Scientist: How does this minibinder sit on its target, a bacterial methylated-DNA--protein-cysteine methyltransferase?

Target: MDKVISYQYYKCPVGELIIGAYDGQLCICDWRYRKMRSTVDKRIMTLLKAEMVEEDSPVIAKCITQLEGYFARSLKEFDLPLLMVGSAFQQSVWEALVAVPYGRTVSYLELARQLENEGAIRAVASANGANALAIIVPCHRIIGSDGDLTGYAGGLPAKKKLLELEGMSRQTQLF

Starting design: DPPEIEERIGRFRIKRRRLEDGRVIVRVIHKNPDGLLPIFIHVVPERELDRALREIRRAVRRALQ

Structure prediction before any mutation:
Amino acid sequence: MDKVISYQYYKCPVGELIIGAYDGQLCICDWRYRKMRSTVDKRIMTLLKAEMVEEDSPVIAKCITQLEGYFARSLKEFDLPLLMVGSAFQQSVWEALVAVPYGRTVSYLELARQLENEGAIRAVASANGANALAIIVPCHRIIGSDGDLTGYAGGLPAKKKLLELEGMSRQTQLF
Amino acid sequence: DPPEIEERIGRFRIKRRRLEDGRVIVRVIHKNPDGLLPIFIHVVPERELDRALREIRRAVRRALQ
């Protein structure tokens, strides 16, 4: 197999992202500086049987254009071909997350209920933390039932800024 | 829950589901030998659905060659 994961870095207002594409599909849009950076990258490289190479790609350029719109508040819905690389359970969590609209939040409990598995709250949180497609698969929109931001791969200041950008007053303002 | 619509091209199944906010999730599924194979997803507003499906069908047909 000769295909590679093309990647570039992108500095946004709240941090720096690594943006990666495989076979014309976005597989990485994630915080460059996070715990478990190498673990997430290794999962993706192993499952795709591909190495990462710093080079341009049309889908990376499209992603950056849409992120510029998102941070300028001119784009609320991403339109990108995504490749979700992970376990079936992880993919079910990430698919449920992508359905959470701009400007809205859900709790870990609510998401576990949507997956018909209320006992899986910790596993949902773990899958949320393993998300390699930050912002686009909106792992920042999942919070504690009491409004606690709990954790975030890009750090809590970034999570708070993303929620503030989207105009989420009730959950963000309470804490 | 809006119903999920499915079409098949070779070994691939293209499933789509309308969200309550007017977006459509399009998923491309095929057999997963290890349970860890990636899943292709494209989420678009309904007005972009025909374009997204044309792009997805083209990509699926290329993968079948």

Colleague: Nothing here is measured; structures and binding effects alike are computed. The binder's fourth strand pairs with a target loop, Ile39 and Ile41 making backbone hydrogen bonds to target Met84 and Leu82. From the third strand, binder Arg27 forms a salt bridge with Glu95 on a target helix. Each step mutates the template, the best binder so far, and only improvements carry forward.

Scientist: Would aspartate in place of Leu37 and tyrosine in place of Pro38 improve the template?

Colleague: No, a setback is predicted. Position 37 loses its backbone hydrogen bond to target Gln91. Proline rests against target Leu48, Leu83 and Val85, whereas tyrosine only grazes Leu47 and Leu48, perhaps fitting that hydrophobic patch poorly.

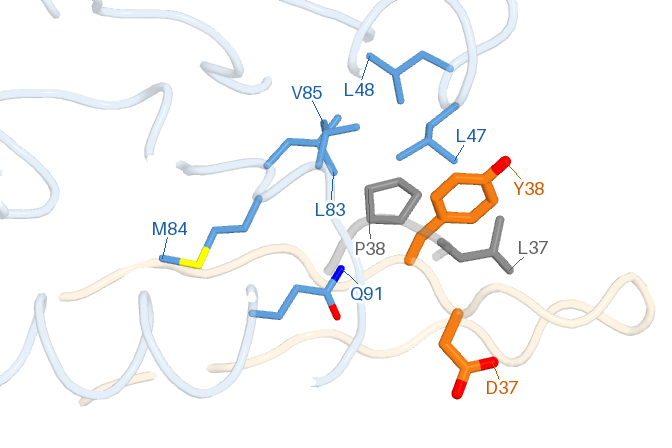
Aspartate and tyrosine in place of Leu37 and Pro38 near target Leu48, Leu83 and Gln91, with old side chains gray, new ones orange and target residues blue. These views use one predicted model apiece and draw its polar contacts as dashes; the text goes by what most predictions agree on, which may be fewer bonds.

Scientist: How do leucine in place of Gly35 and tyrosine in place of Ile39 change affinity?

Colleague: Predicted affinity stays about level, so the template stands. Neither residue at 35 makes a lasting contact, and tyrosine reproduces isoleucine's contacts with target Met84 and Gln91.

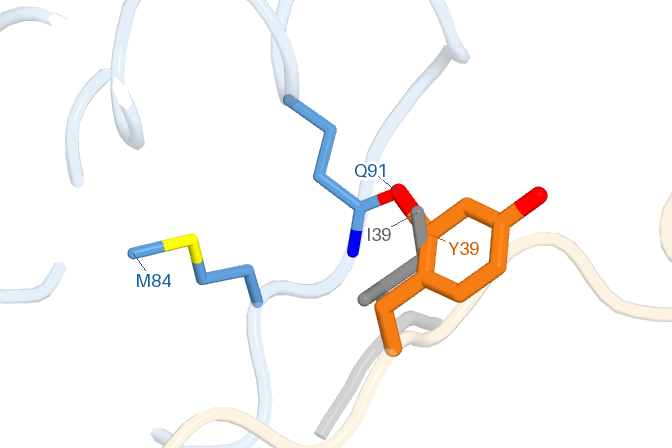
Tyrosine in place of Ile39, beside target Met84 and Gln91.

Scientist: Do alanine in place of Ile39 and methionine in place of Arg51 favor binding?

Colleague: They disfavor it, in the model. Alanine keeps the backbone pairing but seems too short to pack against target Gln91. On the binder's helix, uncharged methionine gives up a salt bridge to target Asp79.

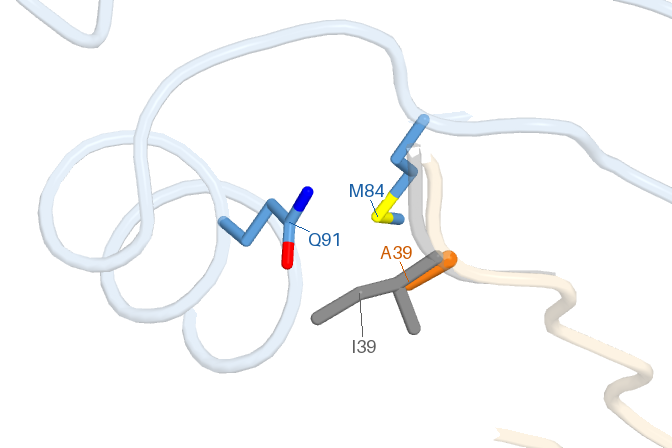
Alanine in place of Ile39, beside target Met84 and Gln91.

Scientist: Should arginine in place of Asp21 and valine in place of Ile41 strengthen or weaken binding?

Colleague: They are predicted to strengthen it, and both enter the template. Loop residue 21 still touches target Pro101 and now hydrogen-bonds to the Tyr102 backbone. Binder Glu20 and Arg23 gain salt bridges to target Arg104 and Glu77, respectively. The smaller valine keeps target Leu82 and Met84 but lets go of Glu95.

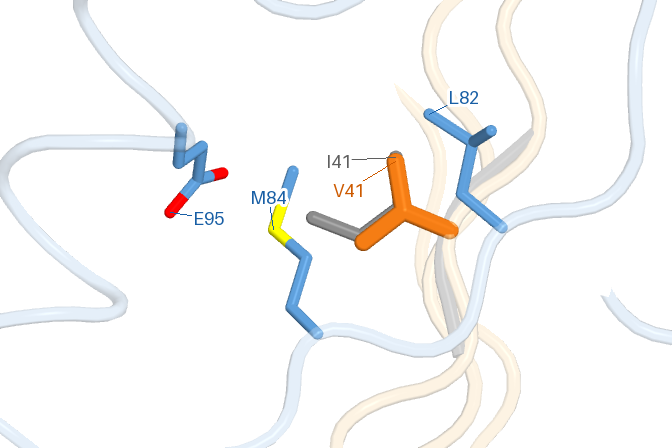
Valine in place of Ile41, with target Leu82, Met84 and Glu95.

Scientist: Would serine in place of Arg27 and arginine in place of Ile39 make a better binder?

Colleague: Yes, a predicted improvement, and both carry forward. The salt bridge to target Glu95 moves from position 27 to 39, which keeps its earlier contacts, while serine hydrogen-bonds to the same glutamate. The small serine may leave room for arginine, but neither mutation is tested alone.

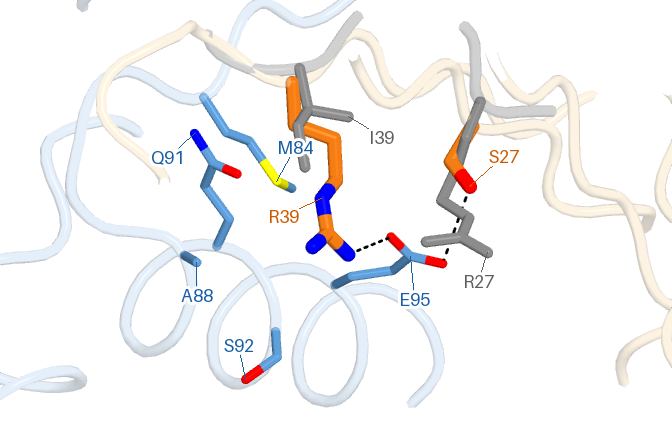
Serine and arginine in place of Arg27 and Ile39, near target Met84, Gln91 and Glu95.

Scientist: What happens to affinity with isoleucine in place of both Arg39 and Val41?

Colleague: It is expected to fall sharply. Ile39 adds packing against target Met84, and Ile41 against Glu95, but the salt bridge from 39 disappears. Nonpolar contact apparently cannot replace that charge pairing.

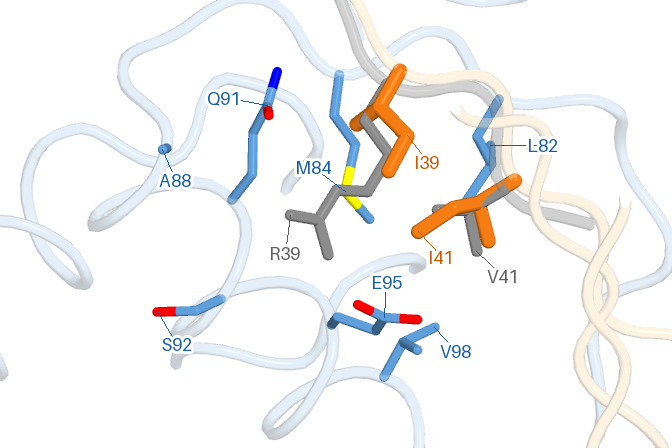
Isoleucine in place of Arg39 and Val41, near target Met84, Gln91 and Glu95.

Scientist: Is binding favored by valine in place of Arg17 and leucine in place of His42?

Colleague: It is strongly disfavored in the prediction. Position 17 has little contact to lose, but leucine cannot make histidine's hydrogen bond to target Asp79 and only brushes Leu80 and Pro81. Binder Arg21 and Arg23 also lose hydrogen bonds to the target backbone.

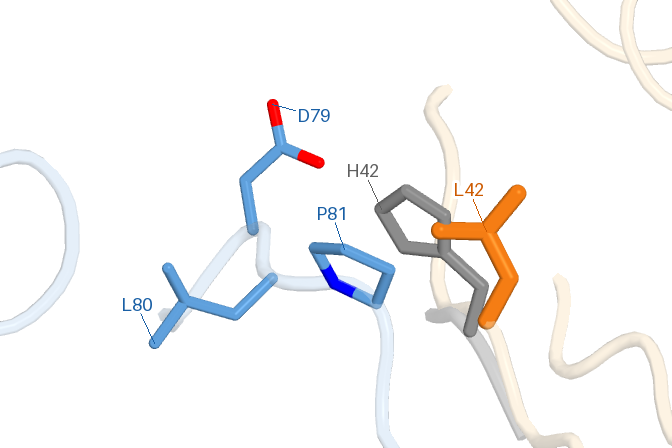
Leucine in place of His42, beside target Asp79, Leu80 and Pro81.

Scientist: Would tryptophan in place of Arg21 and asparagine in place of His42 strengthen or weaken binding?

Colleague: They are predicted to weaken it greatly. Tryptophan still lies against target Pro101, but forfeits the Glu77 salt bridge and Tyr102 hydrogen bond. Asparagine, though polar, scarcely reaches histidine's partners.

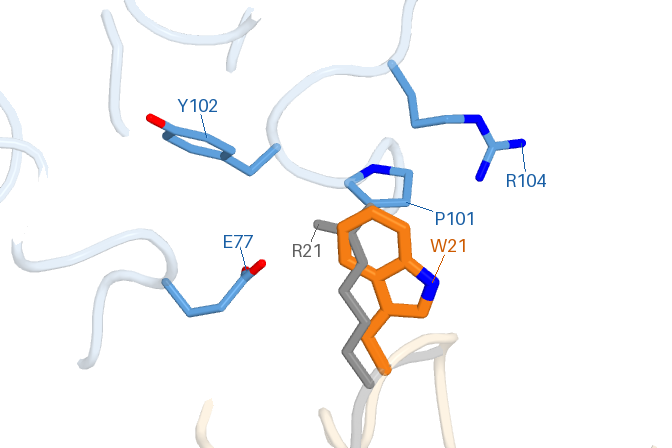
Tryptophan in place of Arg21, near target Glu77, Pro101 and Tyr102.

Scientist: Would methionine in place of Pro38 and threonine in place of Phe40 improve on the template?

Colleague: Yes, the model ranks this higher, and it becomes the template. Flexible methionine reaches target Leu48 as well as Leu83. Threonine preserves packing against target Gln25 and Pro81 and adds a hydrogen bond to Gln25. Binder Asp34 gains a salt bridge to target Lys49, although binder His42 loses its bond to target Asp79.

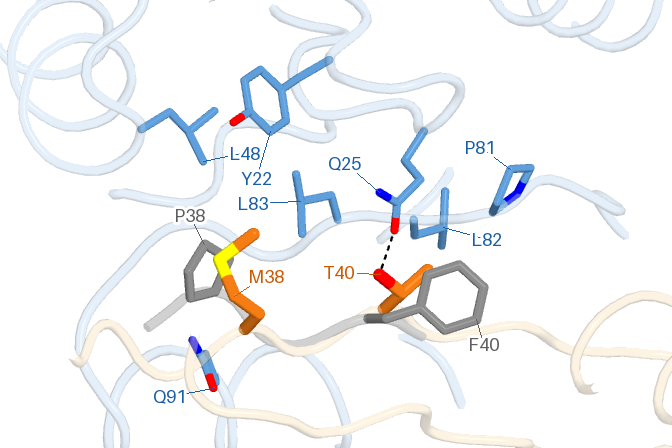
Methionine and threonine in place of Pro38 and Phe40, with target Gln25, Leu48, Pro81 and Leu83.

Scientist: How do serine in place of Thr40 and leucine in place of Val41 affect affinity?

Colleague: They probably lower it, by the prediction. Serine keeps the bond to target Gln25 but, lacking threonine's methyl group, trades packing at Gln25 and Pro81 for Leu83. Leucine additionally reaches target Val98, while binder Met38 loses target Leu48.

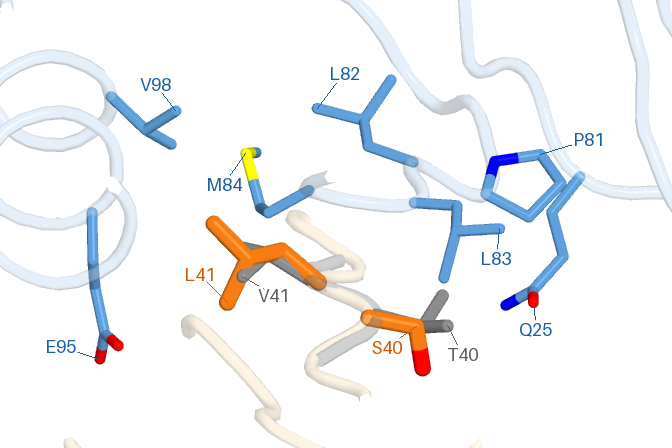
Serine and leucine in place of Thr40 and Val41, near target Gln25, Pro81 and Val98.

Scientist: Do asparagine in place of Ser27 and phenylalanine in place of Val43 favor binding?

Colleague: The model disfavors them heavily. Valine nestles against target Val98, whereas phenylalanine merely skims it and the nearby loop, suggesting too much bulk. Asparagine still bonds to target Glu95, but binder Arg39 loses its salt bridge there.

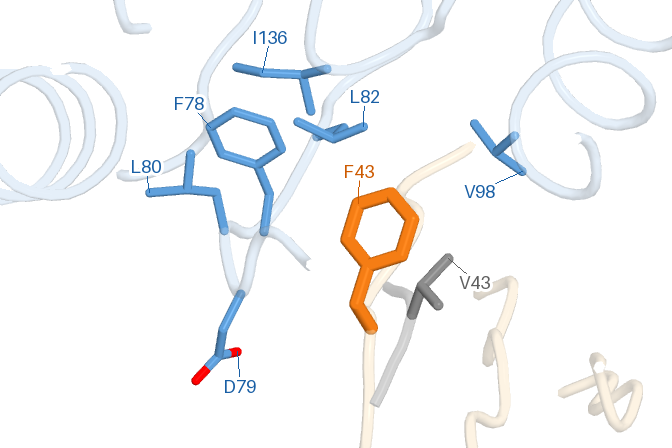
Phenylalanine in place of Val43, near target Phe78, Asp79, Leu80 and Val98.

Scientist: Is binding stronger or weaker with alanine in place of Met38 and lysine in place of Arg39?

Colleague: It is predicted to be weaker. Alanine leaves target Leu48 and Leu83 untouched. Lysine preserves the salt bridge to target Glu95 but not the hydrogen bond to Gln91, so either mutation could be responsible.

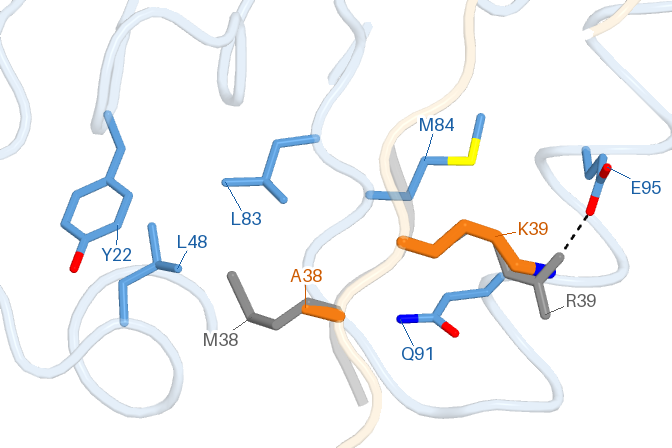
Alanine and lysine in place of Met38 and Arg39, with target Leu48, Leu83, Gln91 and Glu95.

Scientist: Would lysine in place of Leu19 and threonine in place of Arg39 be an improvement?

Colleague: No, a computed setback. On the second strand, lysine gains a salt bridge to target Glu77 and a hydrogen bond to the Val98 backbone, but binder Arg23 loses its own Glu77 bridge, possibly through competition. Threonine bonds to target Gln91 yet offers Glu95 no charge.

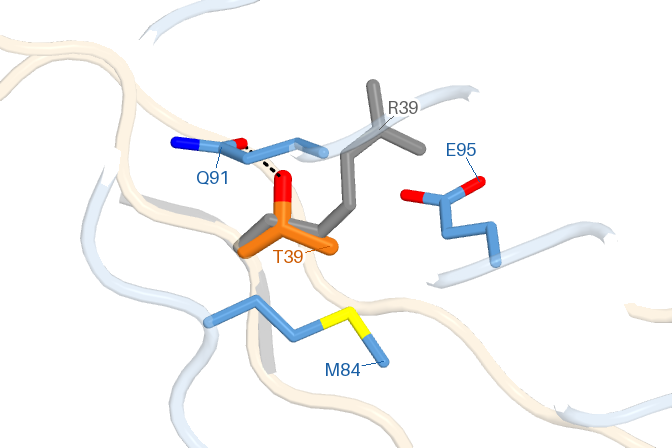
Threonine in place of Arg39, beside target Met84, Gln91 and Glu95.

Scientist: What do histidine in place of Ser27 and proline in place of Asp34 do to affinity?

Colleague: They are expected to lower it. Histidine leans on target Glu95 without serine's hydrogen bond, and proline removes the binder loop's salt bridge to target Lys49.

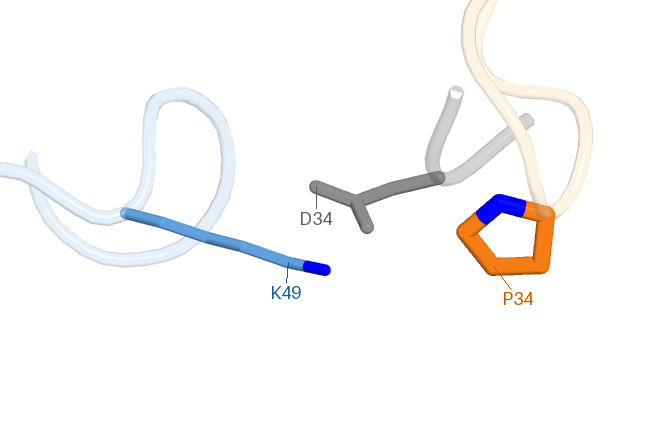
Proline in place of Asp34, beside target Lys49.

Scientist: Do glycine in place of Arg21 and isoleucine in place of Arg39 favor or disfavor binding?

Colleague: They disfavor it, as modelled. Glycine has no side chain to reach target Pro101 or Tyr102. Isoleucine maintains the backbone pairing but drops the hydrogen bond to target Gln91 and the bridge to Glu95.

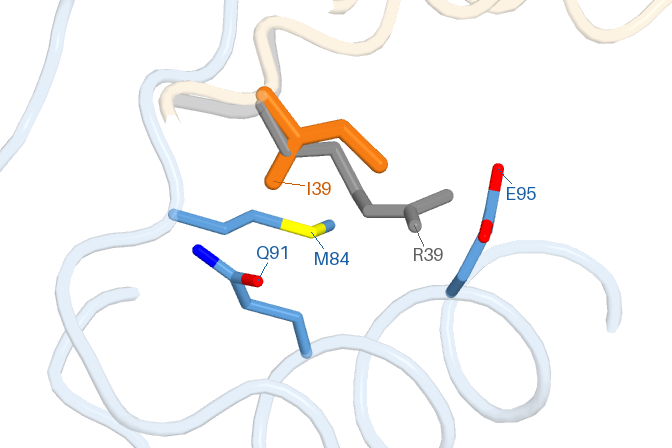
Isoleucine in place of Arg39, beside target Met84, Gln91 and Glu95.

Scientist: Should phenylalanine in place of Ile25 and methionine in place of Leu36 strengthen or weaken binding?

Colleague: They are predicted to weaken it. Methionine meets target Leu47 as leucine does. On the third strand, phenylalanine adds contact with target Val98, but binder Ser27 loses its bond to target Glu95, perhaps through crowding. Binder Leu37 also stops packing against target Ala88 and Gln91.

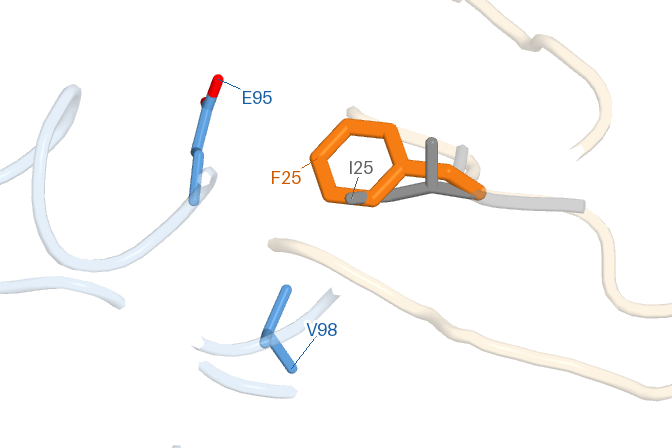
Phenylalanine in place of Ile25, beside target Glu95 and Val98.

Scientist: Would glycine in place of Arg21 and isoleucine in place of Val41 give a better template?

Colleague: No, the prediction is a setback. Isoleucine keeps valine's partners, so glycine's loss of target Pro101 and Tyr102 seems the likelier cause, though it is not isolated.

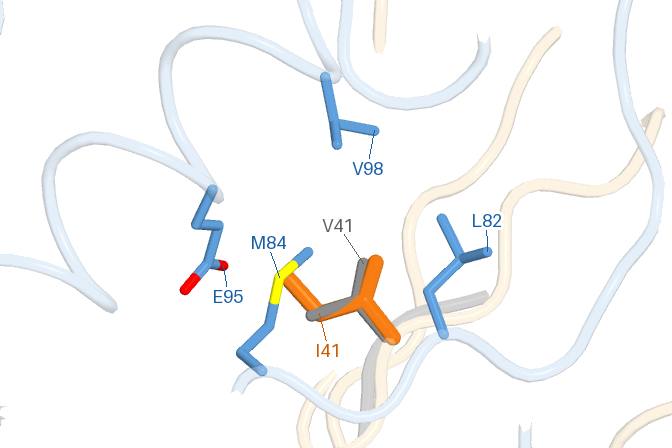
Isoleucine in place of Val41, with target Leu82, Met84 and Glu95.

Scientist: How does affinity respond to glutamine in place of Arg23 and isoleucine in place of Arg39?

Colleague: Computed affinity drops, and the binder sits differently. Glutamine loses arginine's hold on target Glu77, Ala99 and Pro101. Residue 39 now pairs with the backbone of target Leu82 instead of Met84, suggesting that the strand slips, and its Glu95 salt bridge is gone.

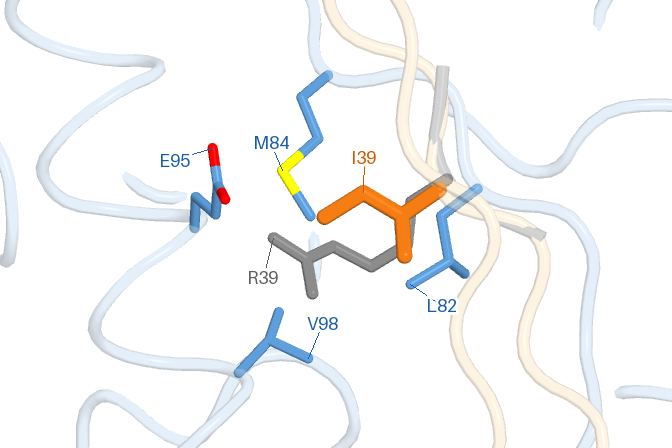
Isoleucine in place of Arg39 near target Leu82, Met84 and Glu95, with the old binder laid onto the new pose.

Scientist: Which design is best overall?

Colleague: The template carrying Arg21, Ser27, Met38, Arg39, Thr40 and Val41. It ranks far above the start in predicted binding, and its interface is modelled with confidence.

Final design: DPPEIEERIGRFRIKRRRLERGRVIVSVIHKNPDGLLMRTVHVVPERELDRALREIRRAVRRALQ

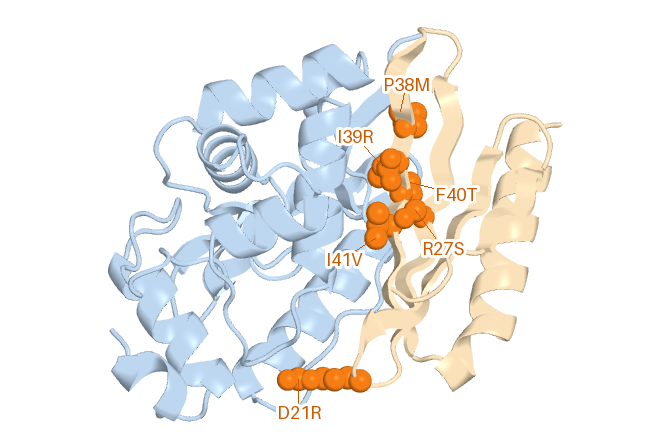
The final complex, with the target pale blue, the binder pale orange and side chains that differ from the start as orange spheres.

Scientist: What does this target want from a binder?

Colleague: The mutations come in pairs, so individual preferences are inferences. The predictions favor a strand whose positions 39 and 41 pair with the backbone of target Met84 and Leu82. Along it, they favor a flexible hydrophobic residue at 38 for target Leu48 and Leu83, threonine at 40 for target Gln25 and Pro81, compact valines at 41 and 43, and histidine at 42. Target Glu95 appears best served by arginine at 39 with a small hydrogen-bond donor at 27. Around the edges, binder arginines at 21 and 23 engage the target's backbone and Glu77, while binder Glu20 and Asp34 meet target Arg104 and Lys49.

The predictions argue against removing those arginines, shrinking 38 to alanine, or adding bulk at 25, 27 or 43. Extra packing tends not to pay when it costs an existing salt bridge or hydrogen bond to target Glu95.